# Reading a Strand-Pairing Interface: A Minibinder on Diaminopropionate Ammonia-Lyase

The target is diaminopropionate ammonia-lyase from Pleosporineae, or possibly one domain of it. This enzyme family breaks down the amino acid 2,3-diaminopropionate.

Target sequence: MLTETDRQLENMGIDGATHAIASVGVGSWAQAVTMHYKAHSPSATVITVEPDTAASLKASLEAGGITPISTGNTIMNGMNCGTTSATAWDVLKRGVDMSVTVSDIDVHHDLQYLHNQGIRNGPCGAATMTALKKLCKEQKLKLGLDGKSVVVLFSTEGARDYVTPKA

The binder is a 79-residue minibinder, mostly β-strand after a short helical start.

Starting design: DDDDLEDFFAAFLSDDAIEVVIVDPDGRVYVAELFYDSETGKTYLVIIRYDPDGNRVAYYYEIDDNGRARLVLAVLYLR

Predicted structure:
Amino acid sequence: MLTETDRQLENMGIDGATHAIASVGVGSWAQAVTMHYKAHSPSATVITVEPDTAASLKASLEAGGITPISTGNTIMNGMNCGTTSATAWDVLKRGVDMSVTVSDIDVHHDLQYLHNQGIRNGPCGAATMTALKKLCKEQKLKLGLDGKSVVVLFSTEGARDYVTPKA
Amino acid sequence: DDDDLEDFFAAFLSDDAIEVVIVDPDGRVYVAELFYDSETGKTYLVIIRYDPDGNRVAYYYEIDDNGRARLVLAVLYLR
């Protein structure tokens, strides 16, 4: 996926990614994304996203060590993890530049938008778009998000049924 | 509404629009532009498509409270 993404961007004449956003469960996918961009585009900003009810990586980054948490319910099933993988931790603590949390309701709305555009993903995939929208409102200048940015969003889950979250 | 269309055009024509690359679960790449208007607090996202001649076409959808999309505007950008 990562090498093929780079190939497709090159074929389309798009400059290399300046920012990448990856969903986090136990951290194995985010580890792979972090390793890829830090090896090939070391100036690229790597951002992780988690449910606001299951932000174990964010808690661990804030504490400076793996910090287990209690989790709540989320439509982002594959991201509902209370403990960051020890295998992933060394890469993530060194390479992750920003950690973001998102709500089920915001992810649900963004997923509906993506489906209407013909992008068939699940809640864990839509979380990256929700994270970008949040960062543009709150951290745009800090992250250097401007007209020169190329932000890659990984939609790593296929479409599935879930209970529509209440507002 | 005319105000929504004006905001859409301003956002899309802005040099501040962020290029967004969405990679779906099958590895397909979609190109979009995102604009955050700090004055209004509104965020605009437009998925970019290309017609058979290679021209960029921007599609604007209005999403209702039930998540149903209605195409409101298509803008063709000539090379």

Strand 1 of the binder, residues 18 to 23, lies alongside a target strand. The backbones of E19, V21 and V23 hydrogen-bond with target residues S149, V151, L153 and S155, so the binder adds a strand to the target's sheet. Side chains of strand 1 fill in around that pairing: V20 meets L132 and L153, while V21 meets L9 and V152. Strands 2 to 5 reach across target helices, where Y113, Q117, K133, C136 and K137 are among the residues they meet.

Structures and outcomes here are all computed; nobody has measured whether any of these designs binds. Each step changes the working design, which is the best one so far, and is compared with it.

## The pairing strand

Step 1 is I22V. In the working design, I22 sits in strand 1 with its side chain against I119 and L153 of the target. The mutation keeps a branched hydrophobic residue but makes it smaller. If I22V is applied to the binder, predicted binding goes down by a large margin, and the working design stays as it is. The model does not settle on a placement for V22, so there are no new contacts to read. One possible reason is that valine fills the space beside I119 and L153 less completely.

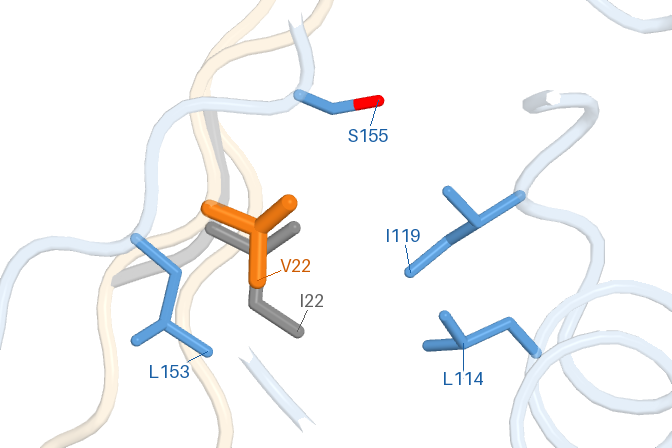
I22V in close-up, with the old side chain in gray, the new one in orange and target residues L114, I119, L153 and S155 in blue. In every panel, a dashed line is a polar contact in that particular model; the text counts only contacts that most of the models share.

Step 2 moves one turn of the strand back, to E19A. The backbone of E19 pairs with S149 and V151, and its side chain lies against I14. Alanine removes both the charge and most of the side chain. The E19A variant's predicted binding to the target falls far short of the working design, which is kept. No reliable position emerges for A19. Alanine can still pair through its backbone, so the listed contacts alone do not explain the size of the drop.

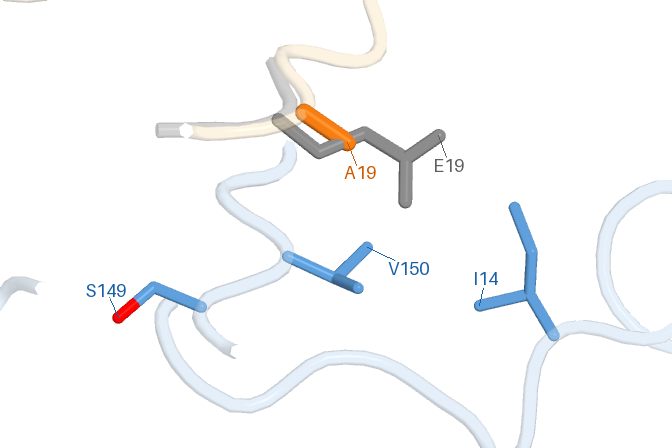
E19A in close-up, with target residues I14, S149 and V150.

## Strands 2 and 4

Step 3 is R28T, at the start of strand 2. R28 is long and positively charged, yet it makes only slight contact with target residue Q8. Threonine is shorter and uncharged. In the R28T variant, predicted recognition of the target is poorer than in the working design, so R28 stays. The placement of T28 is uncertain, and so slight an original contact gives no clear reason for the loss.

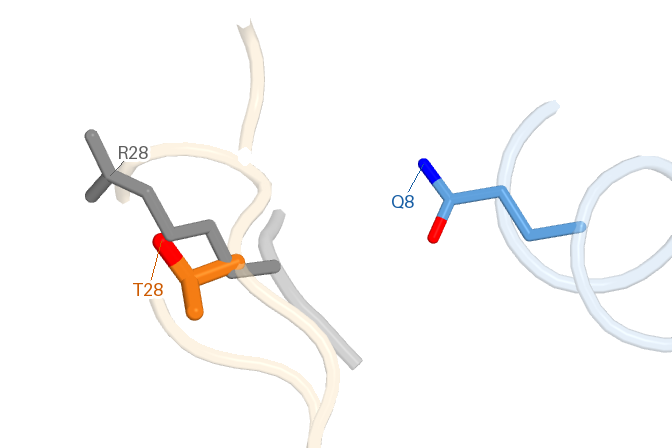
R28T in close-up, with target residue Q8.

Step 4 turns to strand 4 with Y61A. The aromatic ring of Y61 rests against Q117 on a target helix, and alanine takes the ring away. Carrying Y61A, the binder is predicted to bind worse than the working design, and the mutation is dropped. The model gives no dependable contacts for A61. Losing the broad surface that tyrosine offers to Q117 is a plausible cause.

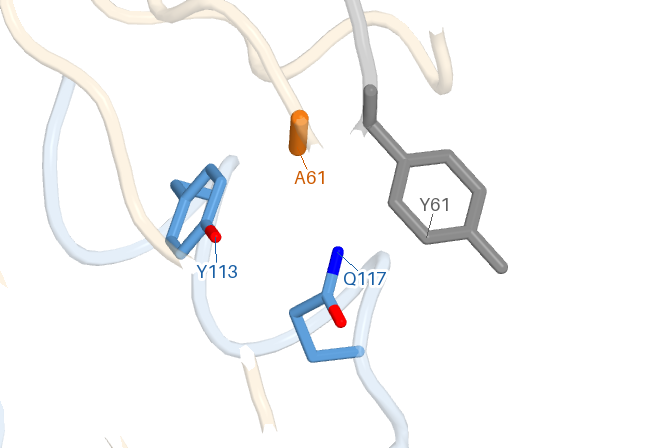
Y61A in close-up, the variant laid onto the earlier design's pose, with target residues Y113 and Q117.

## Strand 1 again: charge and bulk

Step 5 returns to position 19 with E19R, which swaps a negative side chain for a longer, positive one. The old residue is the same E19, paired through its backbone with S149 and V151 and touching I14. For the E19R variant, the verdict is a binder likely looser than the working design, which again carries on unchanged. R19 has no trustworthy placement. Arginine, like alanine, lacks glutamate's negative charge, but no target contact shows why that charge would matter.

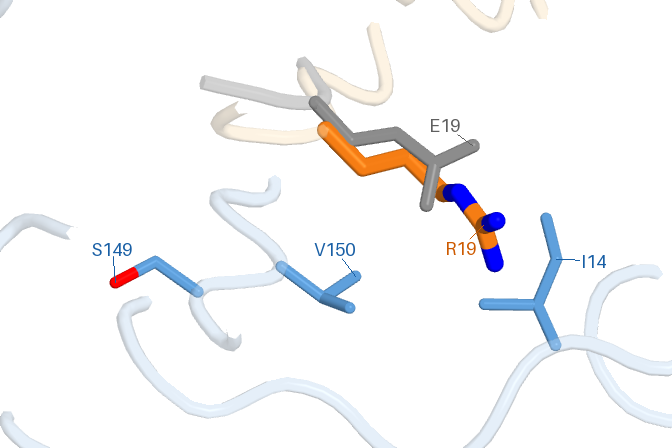
E19R in close-up, with target residues I14, S149 and V150.

Step 6 is V20W. V20 is a small hydrophobic residue set against L132 and L153, and tryptophan is far larger. If V20W is applied to the binder, predicted binding goes down sharply, and V20 remains. The pose of W20 is too uncertain to interpret. Tryptophan is hydrophobic enough for these neighbors, so its bulk is the likelier problem.

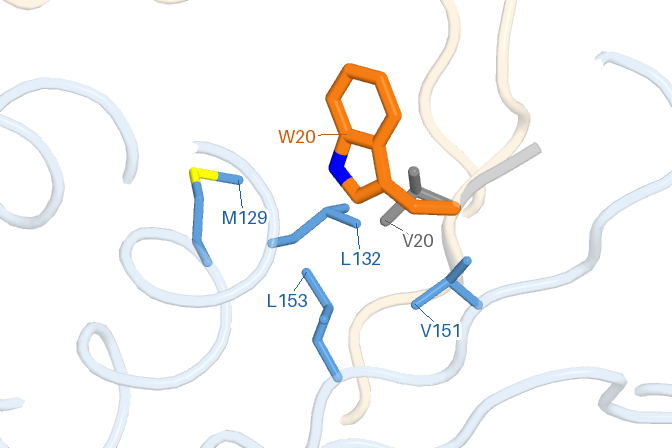
V20W in close-up, with target residues M129, L132, V151 and L153.

## The leading loop and strand 5

Step 7 pairs two mutations, D15E and G67N. D15 is in the loop before strand 1 and grazes G147; glutamate keeps its negative charge and adds length. G67 is in strand 5, where it has no side chain and only brushes Q112 and N116. Asparagine brings a polar side chain to that spot.

The D15E, G67N variant's predicted binding to the target far outperforms the working design, and both mutations are carried forward. E15 still only grazes G147. The side chain of N67 now hydrogen-bonds to the backbone of D106 and also to D110 and K133. Elsewhere, I22 reaches M129, Y59 meets Q117 and Y61 gains a hydrogen bond to Q117, while the backbone of L45 loses its hydrogen bond to Y113. The new polar contacts at N67 are a reasonable explanation, but the two mutations are never tested apart, so neither can claim the gain alone.

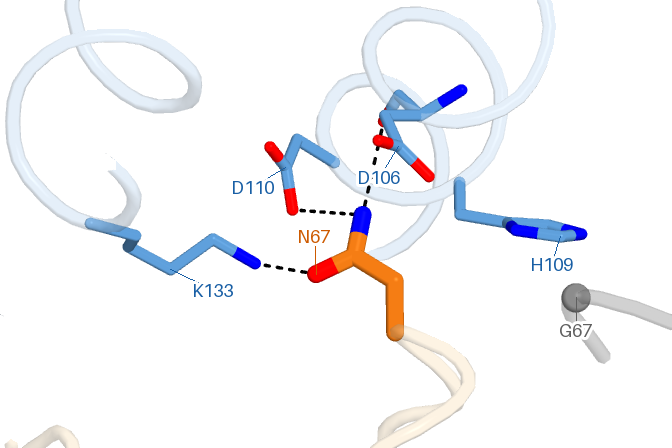
G67N in close-up, the old binder laid onto the new pose, with target residues D106, H109, D110 and K133.

## The two ends of the hydrophobic patch

Step 8 combines I18V and L34E. I18 opens strand 1, touching L145, D146 and V151. L34, in strand 2, lies against K133 and C136. The first mutation trims a hydrophobic side chain; the second replaces one with a negative charge. In the I18V, L34E variant, predicted recognition of the target is much poorer than in the working design, and neither mutation is kept. Neither new residue has a settled placement. Glutamate could in principle attract K133, but it gives up leucine's hydrophobic surface. This step cannot say which mutation is responsible.

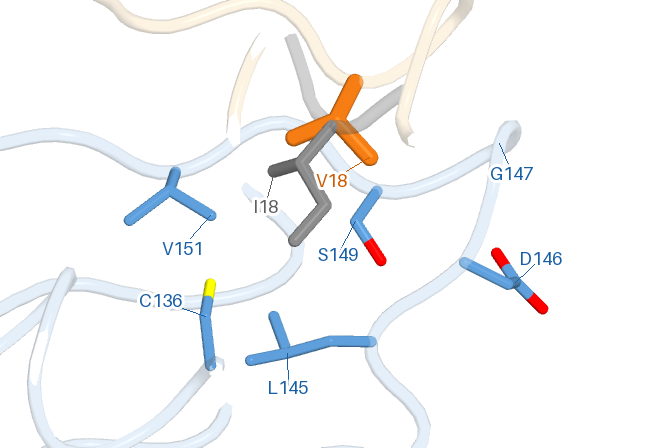
I18V in close-up, with target residues C136, L145, D146, G147, S149 and V151.

Step 9 is E19Y. In the current working design, E19 keeps its backbone pairing with S149 and V151, and its side chain now lies against V150. Tyrosine offers a large aromatic ring in place of the charge. Carrying E19Y, the binder is predicted to bind far worse than the working design, so E19 is retained. Y19 has no clear pose, and the contacts again leave the preference for glutamate unexplained.

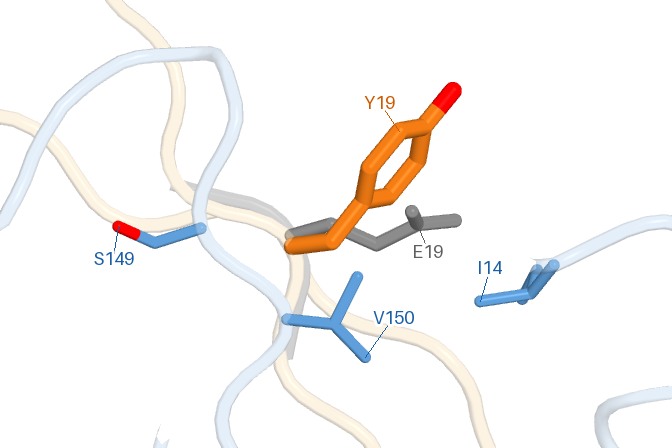
E19Y in close-up, with target residues I14, S149 and V150.

Step 10 is I18W, which puts a large aromatic side chain where I18 meets L145, D146 and V151. For I18W, the outcome reads as a binder likely much looser than the working design, and I18 stays. W18 cannot be placed with any certainty. Its size is the simplest suspect.

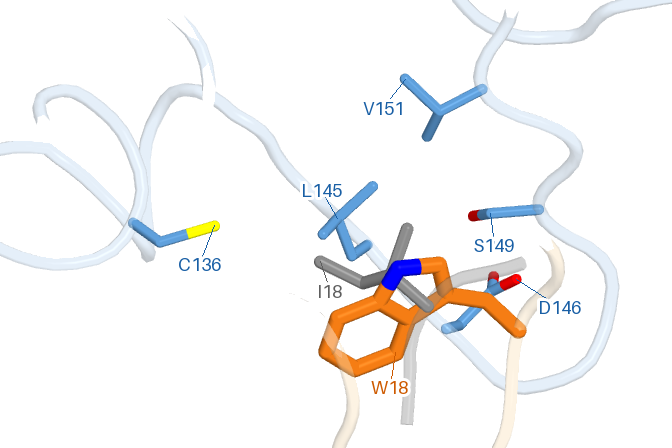
I18W in close-up, with target residues C136, L145, D146, S149 and V151.

## Strand 3 and the start of strand 1

Step 11 is I47T. I47 is a hydrophobic residue in strand 3 that rests on Q117, and threonine is smaller and carries a hydroxyl group. If I47T is applied to the binder, predicted binding stays about flat; the mutation is not carried forward. T47 still touches Q117 and adds a hydrogen bond to it. R49 shifts its hydrogen bond from the backbone of Q117 to that of N116, and the backbone of N66 gains one to H109. Against that, I22 loses M129 and Y59 loses Q117. These gains and losses may roughly cancel.

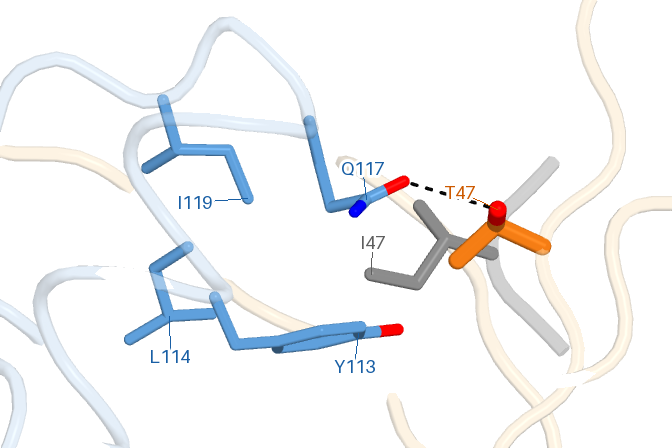
I47T in close-up, with target residues Y113, L114, Q117 and I119.

Step 12 is I18V on its own. The working design still has I18 against L145, D146 and V151, and valine shortens that side chain slightly. The I18V variant's predicted binding to the target outperforms the working design, and V18 is carried forward. V18 touches the same three residues. Nearby, P25 exchanges N121 for T156 and E19 loses V150, while R49 adds packing against Q117. Valine may simply fit this spot more easily, though the contacts change too little to prove it. The result also makes L34E, or its combination with I18V, the likelier source of the loss in step 8.

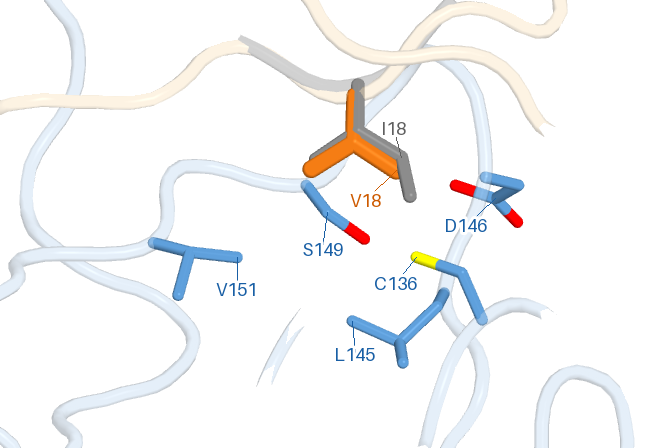
I18V in close-up, with target residues C136, L145, D146, S149 and V151.

## Paired mutations across the sheet

Step 13 joins E19R with Y59N. E19 pairs with S149 and V151 through its backbone, and Y59, in strand 4, lays its ring on Q117. Asparagine is smaller and polar. In the E19R, Y59N variant, predicted recognition of the target is poorer than in the working design, which is kept. R19 preserves both backbone pairings, and N59 still touches Q117 while adding a hydrogen bond to it. P25 loses T156, and R49 loses its hydrogen bond to the backbone of Q117. The local contacts largely survive, so they do not account for the result, and the blame cannot be divided.

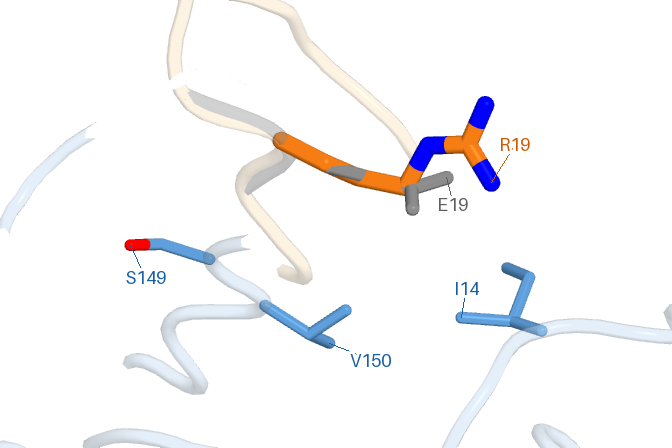
E19R in close-up, with target residues I14, S149 and V150.

Step 14 joins A17L with Y36V. A17, just before strand 1, skims D146 and G147. Y36, in strand 2, sets its ring against C136 and K137. Carrying A17L and Y36V, the binder is predicted to bind far worse than the working design, and both are dropped. L17 makes the same slight contacts as before, while V36 only skims C136 and no longer meets K137. E19 gains V150, but V18 loses V151. The lost aromatic surface at position 36 is a likely contributor, though A17L is not cleared.

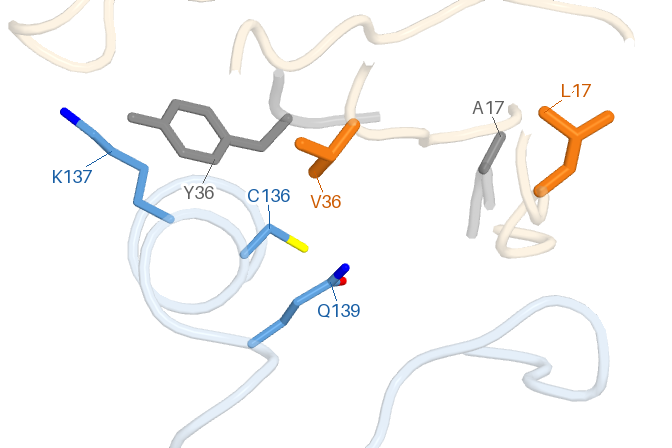
Y36V and A17L in close-up, with target residues C136, K137 and Q139.

Step 15 joins Y30M with Y61S. Y30, in strand 2, lies on I119; Y61 touches Y113 and Q117 and hydrogen-bonds to Q117. Both mutations remove an aromatic ring. For Y30M, Y61S, the call is a binder likely much looser than the working design, which therefore stands. M30 still covers I119. S61 hydrogen-bonds to Y113 but no longer reaches Q117, and R49 also loses its packing there. The weaker hold on Q117 may matter, but the two mutations are not separated.

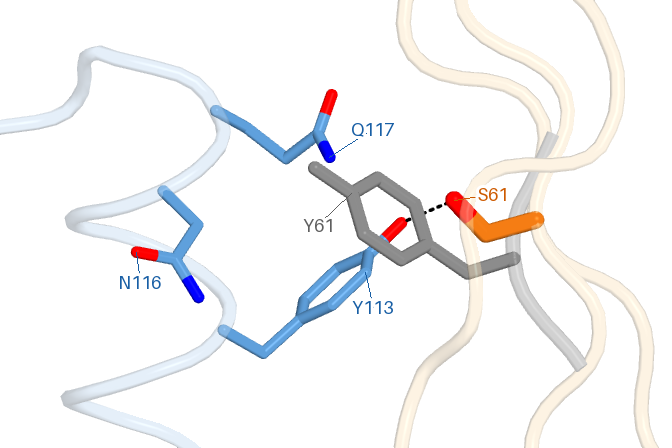
Y61S in close-up, with target residues Y113, N116 and Q117.

## The finished interface

The best design carries D15E, G67N and I18V, and its predicted binding is far better than that of the starting design.

Final design: DDDDLEDFFAAFLSEDAVEVVIVDPDGRVYVAELFYDSETGKTYLVIIRYDPDGNRVAYYYEIDDNNRARLVLAVLYLR

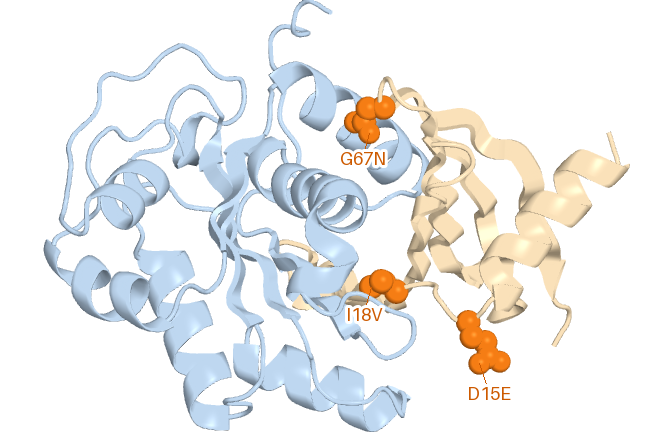
The whole final complex, with the target in pale blue, the binder in pale orange and the side chains that differ from the start as orange spheres.

## What this target wants from a binder

The predictions favor a strand that pairs with target residues 149 to 155 and carries compact hydrophobic side chains. Valine is favored at 18 and 20, and isoleucine at 22. The right size is local: trimming isoleucine to valine helps at 18 but hurts at 22. Tryptophan is best avoided at 18 and 20. At 19, keep glutamate: alanine, arginine and tyrosine all do worse, although the contacts do not say why.

Across the helices, tyrosine at 61 is favored for its contact with Q117. Tyrosine at 36 and leucine at 34 also look worth keeping, with less certainty because their replacements were tested only in pairs. Position 47 tolerates either isoleucine or threonine. Arginine at 28 is preferred to threonine, even though it touches little.

At 67, a polar side chain that can reach D106, D110 and K133 looks valuable, with the caution that G67N arrived together with D15E. The broader lesson is to keep the strand pairing, match hydrophobic size position by position, and place polar groups where the target can answer them.